Mutations in a minibinder against an ASCH domain-containing protein

The target is an ASCH domain-containing protein from Bacillales.

Target sequence: MLHKMKLNERPFTDMKSGKKTIEVRLNDPKRQELSIGDRIEFRKLPELKEKIVVQVISLETFATFEAMYLAIPTQHFGDEGGSLSEMVEATYEIYSLSQEEKWGTLAIGVKLIKER

Starting binder sequence: MSFRERMAGMRFSDMSDEEKDELRAYYRENRAAVVRANPHKAPDDIDELVEDKDPQTFYFALELILRPFIRGVLRGEIQ

Computed backbone of the complex, before any changes:
Amino acid sequence: MLHKMKLNERPFTDMKSGKKTIEVRLNDPKRQELSIGDRIEFRKLPELKEKIVVQVISLETFATFEAMYLAIPTQHFGDEGGSLSEMVEATYEIYSLSQEEKWGTLAIGVKLIKER
Amino acid sequence: MSFRERMAGMRFSDMSDEEKDELRAYYRENRAAVVRANPHKAPDDIDELVEDKDPQTFYFALELILRPFIRGVLRGEIQ
Repeated sequence: MLHKMKLNERPFTDMKSGKKTIEVRLNDPKRQELSIGDRIEFRKLPELKEKIVVQVISLETFATFEAMYLAIPTQHFGDEGGSLSEMVEATYEIYSLSQEEKWGTLAIGVKLIKER
Repeated sequence: MSFRERMAGMRFSDMSDEEKDELRAYYRENRAAVVRANPHKAPDDIDELVEDKDPQTFYFALELILRPFIRGVLRGEIQ
């Protein structure tokens, strides 16, 4: 199945280069539709002109973003930078504590699909 | 405090789903003016960004498109 998502410029660039192999989202109803083996098309925010296609190779849920960042080696998230607390604070600029509590979090392992 | 004043300054992660939907409704009511304020973006691309329910996508729609528009209206710079 092909899913369509969008990704901010820095994580998009990191994913395209292979540096970022884990994407971080809420485990909301739309993310719960993902299955291992599915494809995701990411379009780069905000211009929506450049895109990449990846295959889902792992799906792992965590109760909190902090638990996820503790469990997964930091390099897989890309060039996030900073300490654990800085990563958590940056994540909470987009997601609320109540959303995290309601849905939990999802680590999406991805492999870039090489186009012929 | 007016809707525009609230939304101009409100932290994104403090917004409820209902408030985000109010912003989308506001966009629909003001679409022509928002499109005119963003001449380098195709109208369909603006629609797609604003109407996406994904928090990461809508965050950028708000910060790059809607909030600057709302602030411009409040300052008397946009009609």

All structures and binding effects described here are computed predictions, not laboratory measurements.

How does a mutant with D45→V in binder helix 3 and L64→S in helix 4 compare with the starting binder?

Result: It is predicted to bind much more tightly and becomes the parent sequence. Valine, like aspartate, rests against target L48, but offers it a nonpolar surface. Position 64 lets go of target P46, which binder F60 picks up. The hydrophobic match plausibly helps, though neither mutation is tested alone.

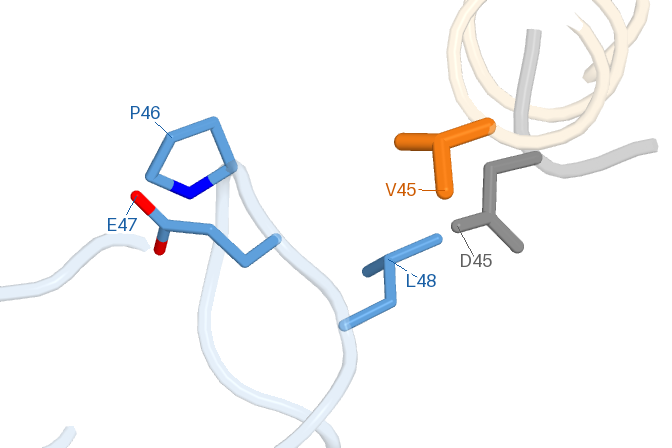
D45→V beside target P46, E47 and L48, with the old side chain gray, the new one orange and target residues blue. Dashes in these pictures mark polar contacts in a single prediction; some don't hold up in repeat predictions, and the text doesn't count them.

What do R36→A in helix 2 and F60→G in helix 4 do?

Result: Predicted affinity is lower, and the parent sequence stays. Position 36 has no lasting target contact either way. Glycine removes the ring that lies against target L45 and P46, a loss that apparently goes uncompensated here.

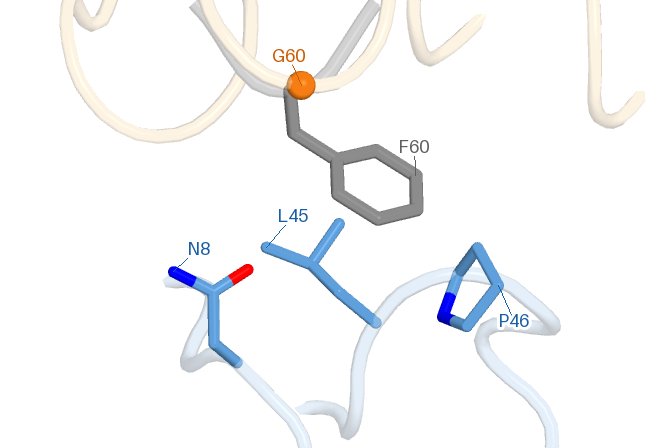
F60→G with target N8, L45 and P46.

What follows from E48→L in helix 3 and D54→P in the loop after it?

Result: The calculation strongly disfavors the pair and cannot place the binder reliably. In the parent sequence, binder E48 forms salt bridges with target K6 and R43, and binder D54 with target R25 and R31. Removing both acids from this basic surface is a likely cause.

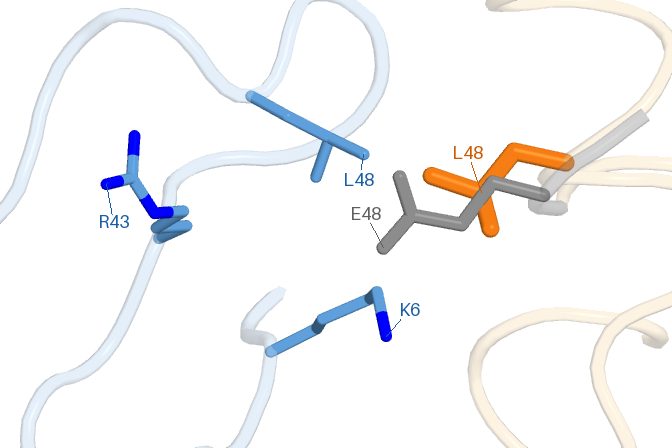
Binder E48→L with target K6, R43 and L48.

How does F60→G fare alongside K41→V, in the loop before helix 3?

Result: This mutant is predicted to bind more tightly, and both mutations are carried forward. Lysine only grazes target P46, whereas valine settles against P46 and E47. Glycine gives up most of the packing at 60, but binder L49 now reaches target L45, and binder S13 gains a backbone hydrogen bond with target E93. Binder E48 loses its bridge to target R43. Since F60→G is disfavored with R36→A, valine is the likelier source of the gain.

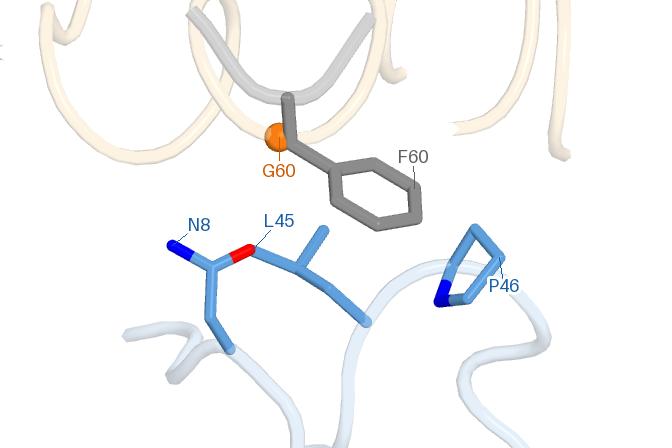
F60→G beside target N8, L45 and P46.

What happens with D54→W and, early in helix 4, Q56→S?

Result: Predicted affinity is far lower, and no dependable complex emerges. Tryptophan cannot keep the aspartate's salt bridge to target R31, and serine may be too short for the glutamine's hydrogen bonds to target R25 and Y95. Either loss could contribute.

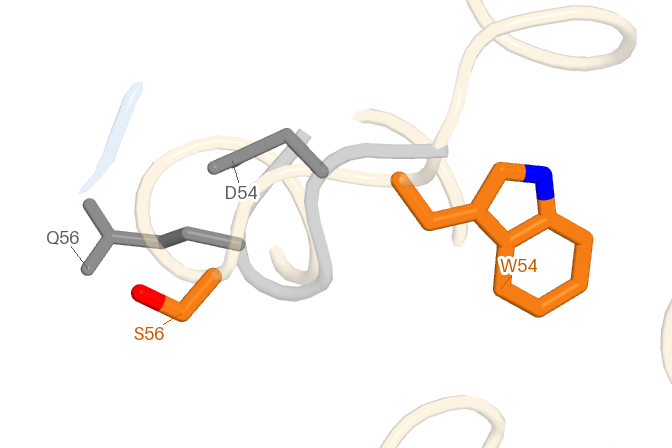
Q56→S and D54→W, with the old binder laid onto the new pose and no target residue near enough to draw.

What is the effect of V41→K together with V45→F?

Result: The mutant is predicted to bind much more weakly, and its placement is uncertain. The two valines cover target P46, E47 and L48 in the parent sequence. A flexible charged chain and a bulky ring may fit that loop poorly.

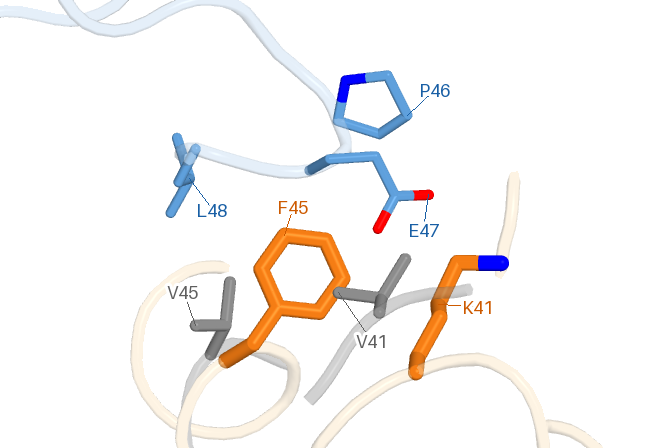
V45→F and V41→K with target P46, E47 and L48.

How does the binder respond to the loop mutation S13→G paired with Q56→K?

Result: Predicted affinity is about the same, so the parent sequence is retained. Glycine loses serine's hydrogen bond to the backbone of target Y92 but keeps the backbone link to E93. Lysine trades glutamine's hydrogen bonds for a salt bridge with target E23, a bond to the V24 backbone and packing against R25, I94 and Y95. It also brings its positive charge close to that of R25, so gains and costs may cancel.

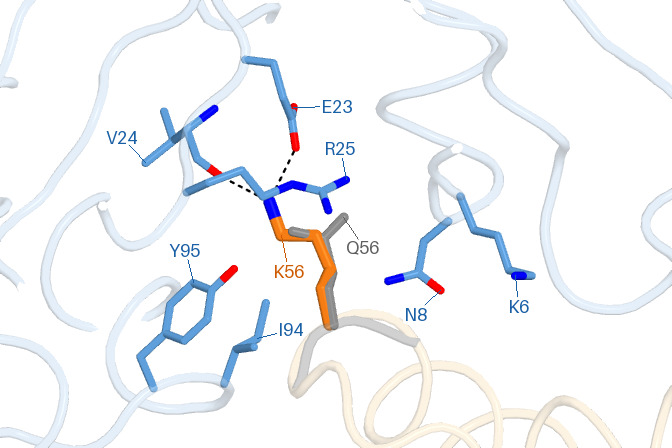
Q56→K with target K6, N8, E23, V24, R25, I94 and Y95.

What comes of V41→L with V45→R?

Result: The pair is heavily disfavored by the calculation. Both positions keep their packing partners, but arginine sits near the like charge of target R43, and binder S13 loses its backbone bond to target E93. Repulsion and added bulk are possible causes.

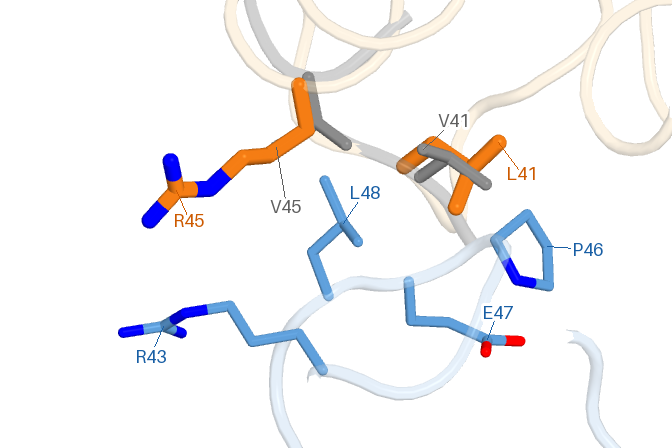
V45→R and V41→L with target R43, P46, E47 and L48.

Where does a mutant with F12→M in the loop and S64→R in helix 4 stand?

Result: It is predicted to bind about as tightly as the parent sequence and is not adopted. Methionine takes over phenylalanine's hydrophobic contact with target I94. Arginine touches target P46, as serine does in this parent, and adds a salt bridge to E9. The loss of hydrogen bonds to target E93 and R25 may offset it.

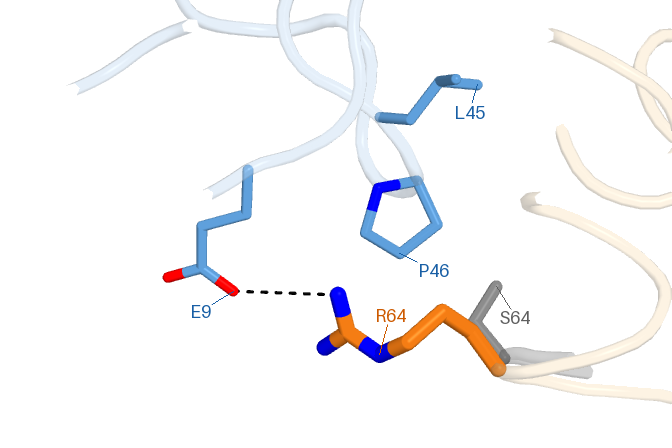
S64→R with target E9, L45 and P46.

What about S13→L with P55→Y, at the start of helix 4?

Result: Predicted affinity drops sharply. Leucine still touches target S96 but loses the hydrogen bonds to Y92 and E93, while tyrosine fails to keep proline's contact with target Y95. The larger side chains seem unable to sit as closely against this stretch.

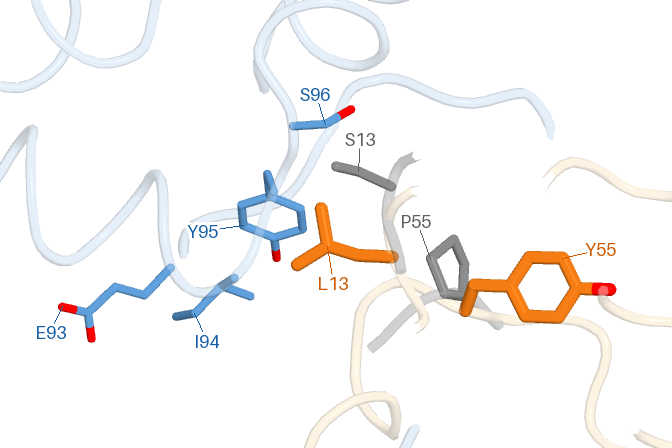
S13→L and P55→Y with target E93, I94, Y95 and S96, the old binder laid onto the new pose.

How do E48→F and G60→T affect the binder?

Result: It is predicted to bind far more weakly, with no trustworthy bound arrangement. Phenylalanine cannot replace the glutamate's salt bridge to target K6. Threonine adds a branched side chain near target N8 and L45, but its share of the cost is unknown.

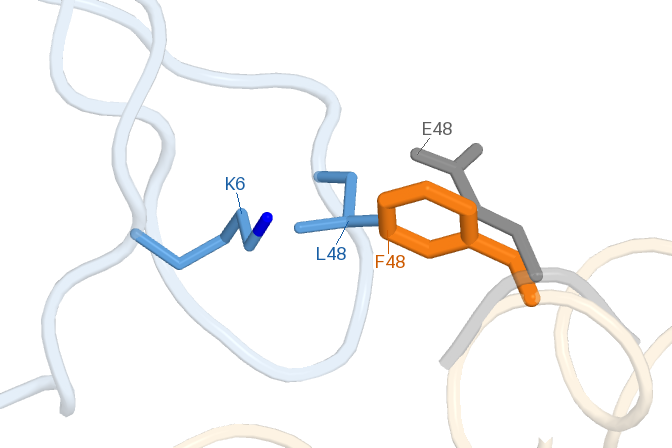
Binder E48→F with target K6 and L48.

What happens when V45→T accompanies Q56→V?

Result: The calculation has no clear preference, and the parent sequence stays. Threonine, similar in shape to valine, preserves the contact with target L48. Valine at 56 leans on target R25 in place of hydrogen bonding to R25 and Y95, which suggests those bonds are dispensable.

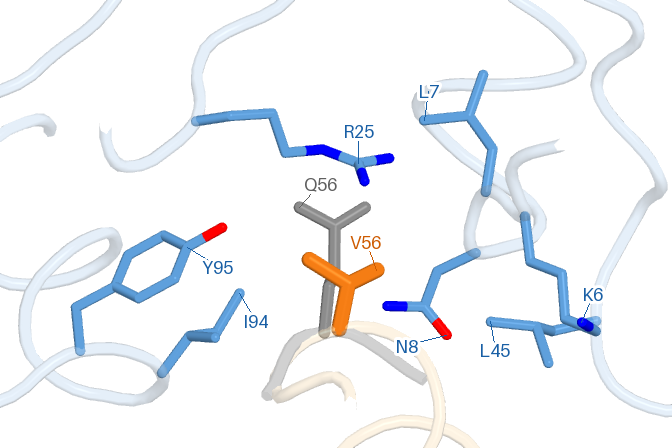
Q56→V with target K6, L7, N8, R25, L45, I94 and Y95.

How does V41→Y fare with T57→D in helix 4?

Result: Predicted affinity is much lower. Aspartate adds a salt bridge to the existing contact with target K6, but tyrosine touches only target P46, losing E47. Binder S13 also parts from target E93 and Y95, and binder L49 from target L45. The new charge pairing apparently cannot make up for a looser fit.

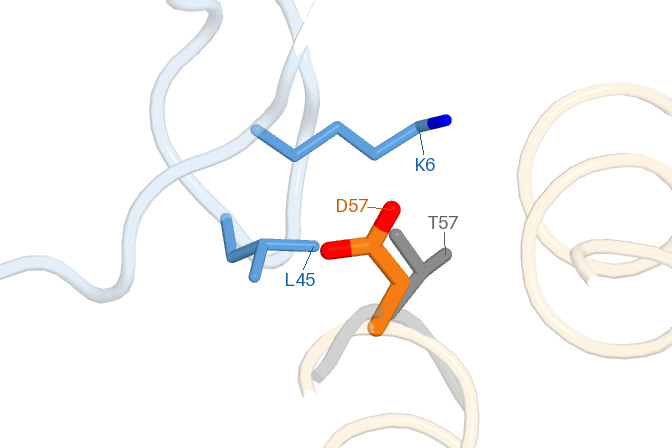
T57→D with target K6 and L45.

What do the neighboring loop mutations R11→L and F12→R do?

Result: The mutant is predicted to bind more weakly. Position 11 leaves target E93, position 12 leaves target I94, and binder S13 loses its hydrogen bonds. Arginine is a poor partner for the nonpolar I94, which may help explain why the loop loosens.

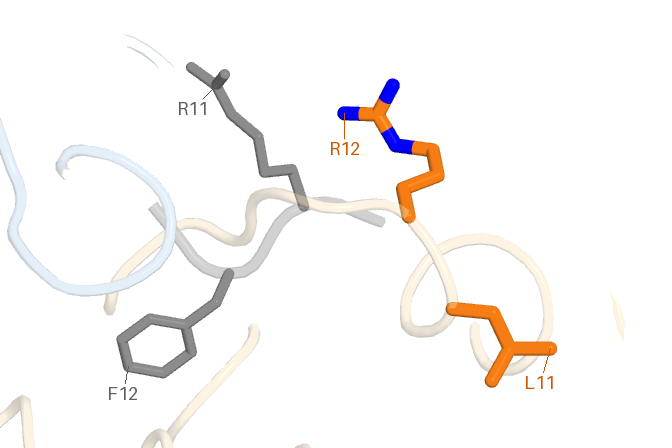
R11→L and F12→R, with the old binder laid onto the new pose and no target residue within drawing range.

What is the outcome of S13→H combined with T57→Y?

Result: The calculation disfavors it by a wide margin. Histidine lies against target Y92 and E93 without serine's hydrogen bonds. Tyrosine gains hydrogen bonds to target R25 and the K6 backbone, yet binder D52 loses its salt bridge to K6 and binder L49 its contact with target L48. The rings may disturb the surrounding fit.

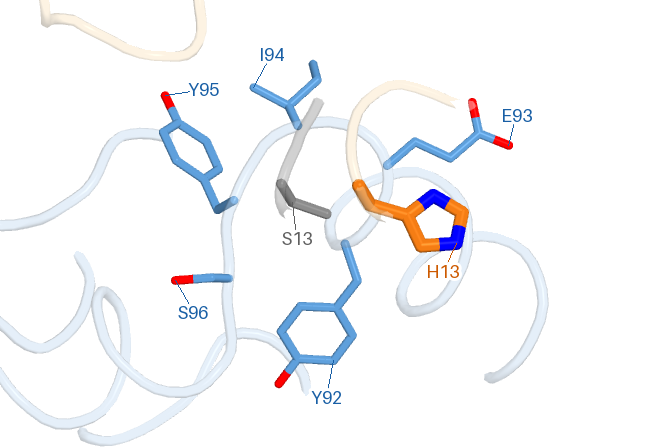
S13→H with target Y92, E93, I94, Y95 and S96.

How does a mutant with L49→M in helix 3 and D54→M compare?

Result: It is predicted to bind much more weakly, and its position on the target is unresolved. The original leucine nestles among target K6, L45, P46 and L48. Methionine may fill that space less well, and at 54 it cannot pair with the charge of target R31.

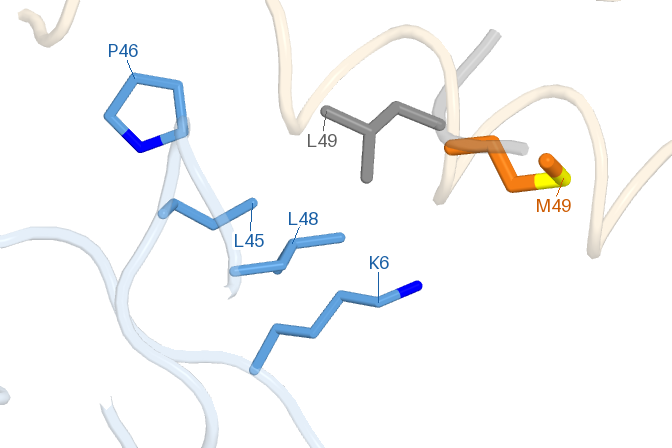
L49→M with target K6, L45, P46 and L48.

What follows from Q56→Y and Y59→H, both in helix 4?

Result: Predicted affinity is higher, and this mutant becomes the parent sequence. In place of glutamine's bonds to target R25 and Y95, tyrosine spreads across target K6, L7, N8, R25, L45 and I94 and hydrogen bonds to the backbone and side chain of N8. Histidine keeps position 59 against target I94. The contacts point to Y56, a broad ring with a polar tip, although its effect is not isolated.

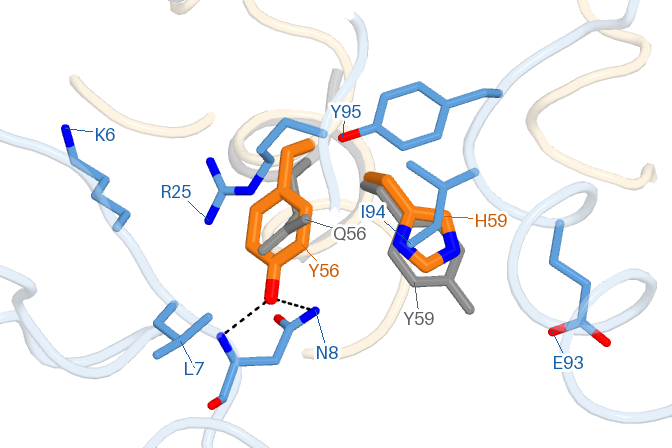
Q56→Y and Y59→H with target K6, L7, N8, R25, E93, I94 and Y95.

What is the effect of R11→N with S13→M?

Result: The pair is disfavored by the calculation. In this parent, binder R11 forms a salt bridge with target E89 and a hydrogen bond to the Y92 backbone, and the shorter asparagine makes neither. Methionine touches target Y92 but loses serine's hydrogen bonds, so both changes could matter.

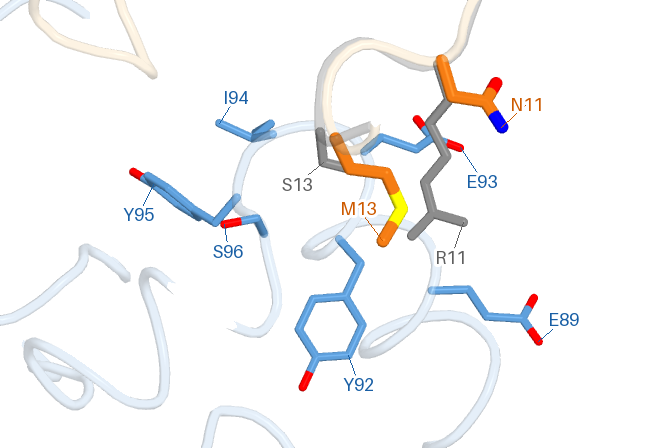
S13→M and R11→N with target E89, Y92, E93, I94, Y95 and S96.

How does the binder fare with F12→Y and H59→A?

Result: It is predicted to bind more weakly, and the parent sequence stays. Both positions touch target I94 before and after, so the contacts alone do not explain the difference.

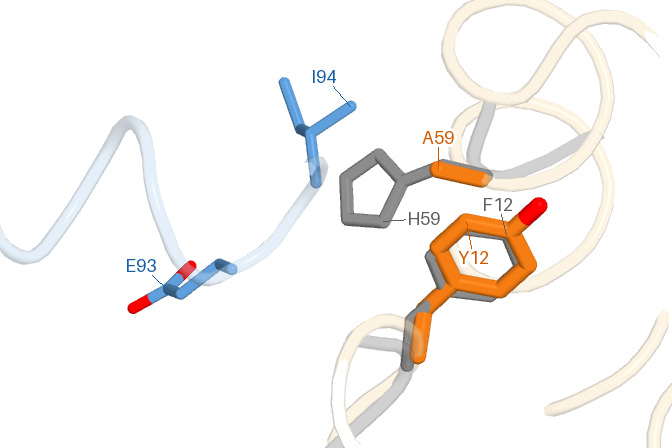
F12→Y and H59→A with target E93 and I94.

The best design overall carries K41→V, D45→V, Q56→Y, Y59→H, F60→G and L64→S, and is predicted to bind much more tightly than the starting binder.

Final binder sequence: MSFRERMAGMRFSDMSDEEKDELRAYYRENRAAVVRANPHVAPDVIDELVEDKDPYTFHGALESILRPFIRGVLRGEIQ

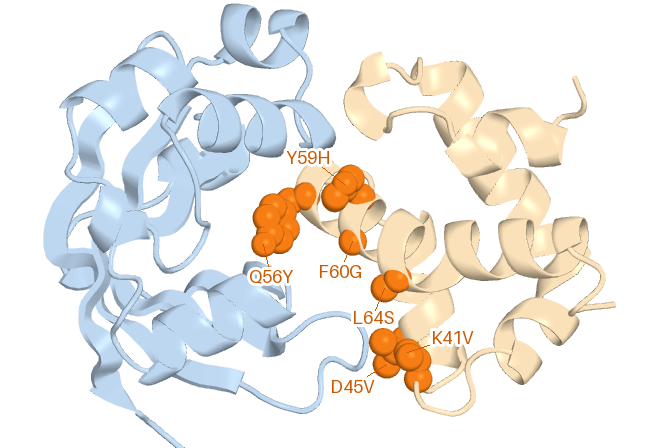
The whole final complex, with the target pale blue, the binder pale orange and side chains that differ from the start as orange spheres.

Because every mutant changes two residues, the target's preferences at single positions are inferences. Against the target loop from L45 to L48, the predictions favor compact hydrophobic packing, with valine at binder positions 41 and 45 and leucine at 49. Threonine is tolerated at 45, while mutants that enlarge either valine are disfavored. With V41 present, position 60 can do without a ring.

Facing target K6 and R31, the predictions favor keeping the binder acids E48 and D54, since every mutant replacing either loses a reliable bound position. In binder helix 4 they favor P55, T57 and a tyrosine at 56 that can both pack and hydrogen bond, accompanied by H59.

Along target E89 to S96, the favored binder has arginine at 11, a nonpolar side chain at 12 to meet target I94, and a small residue at 13 that lets the two backbones pair. The predictions argue against bulk at 13, against positive charge beside target R43, and against adding a salt bridge or hydrogen bond at the expense of the surrounding fit.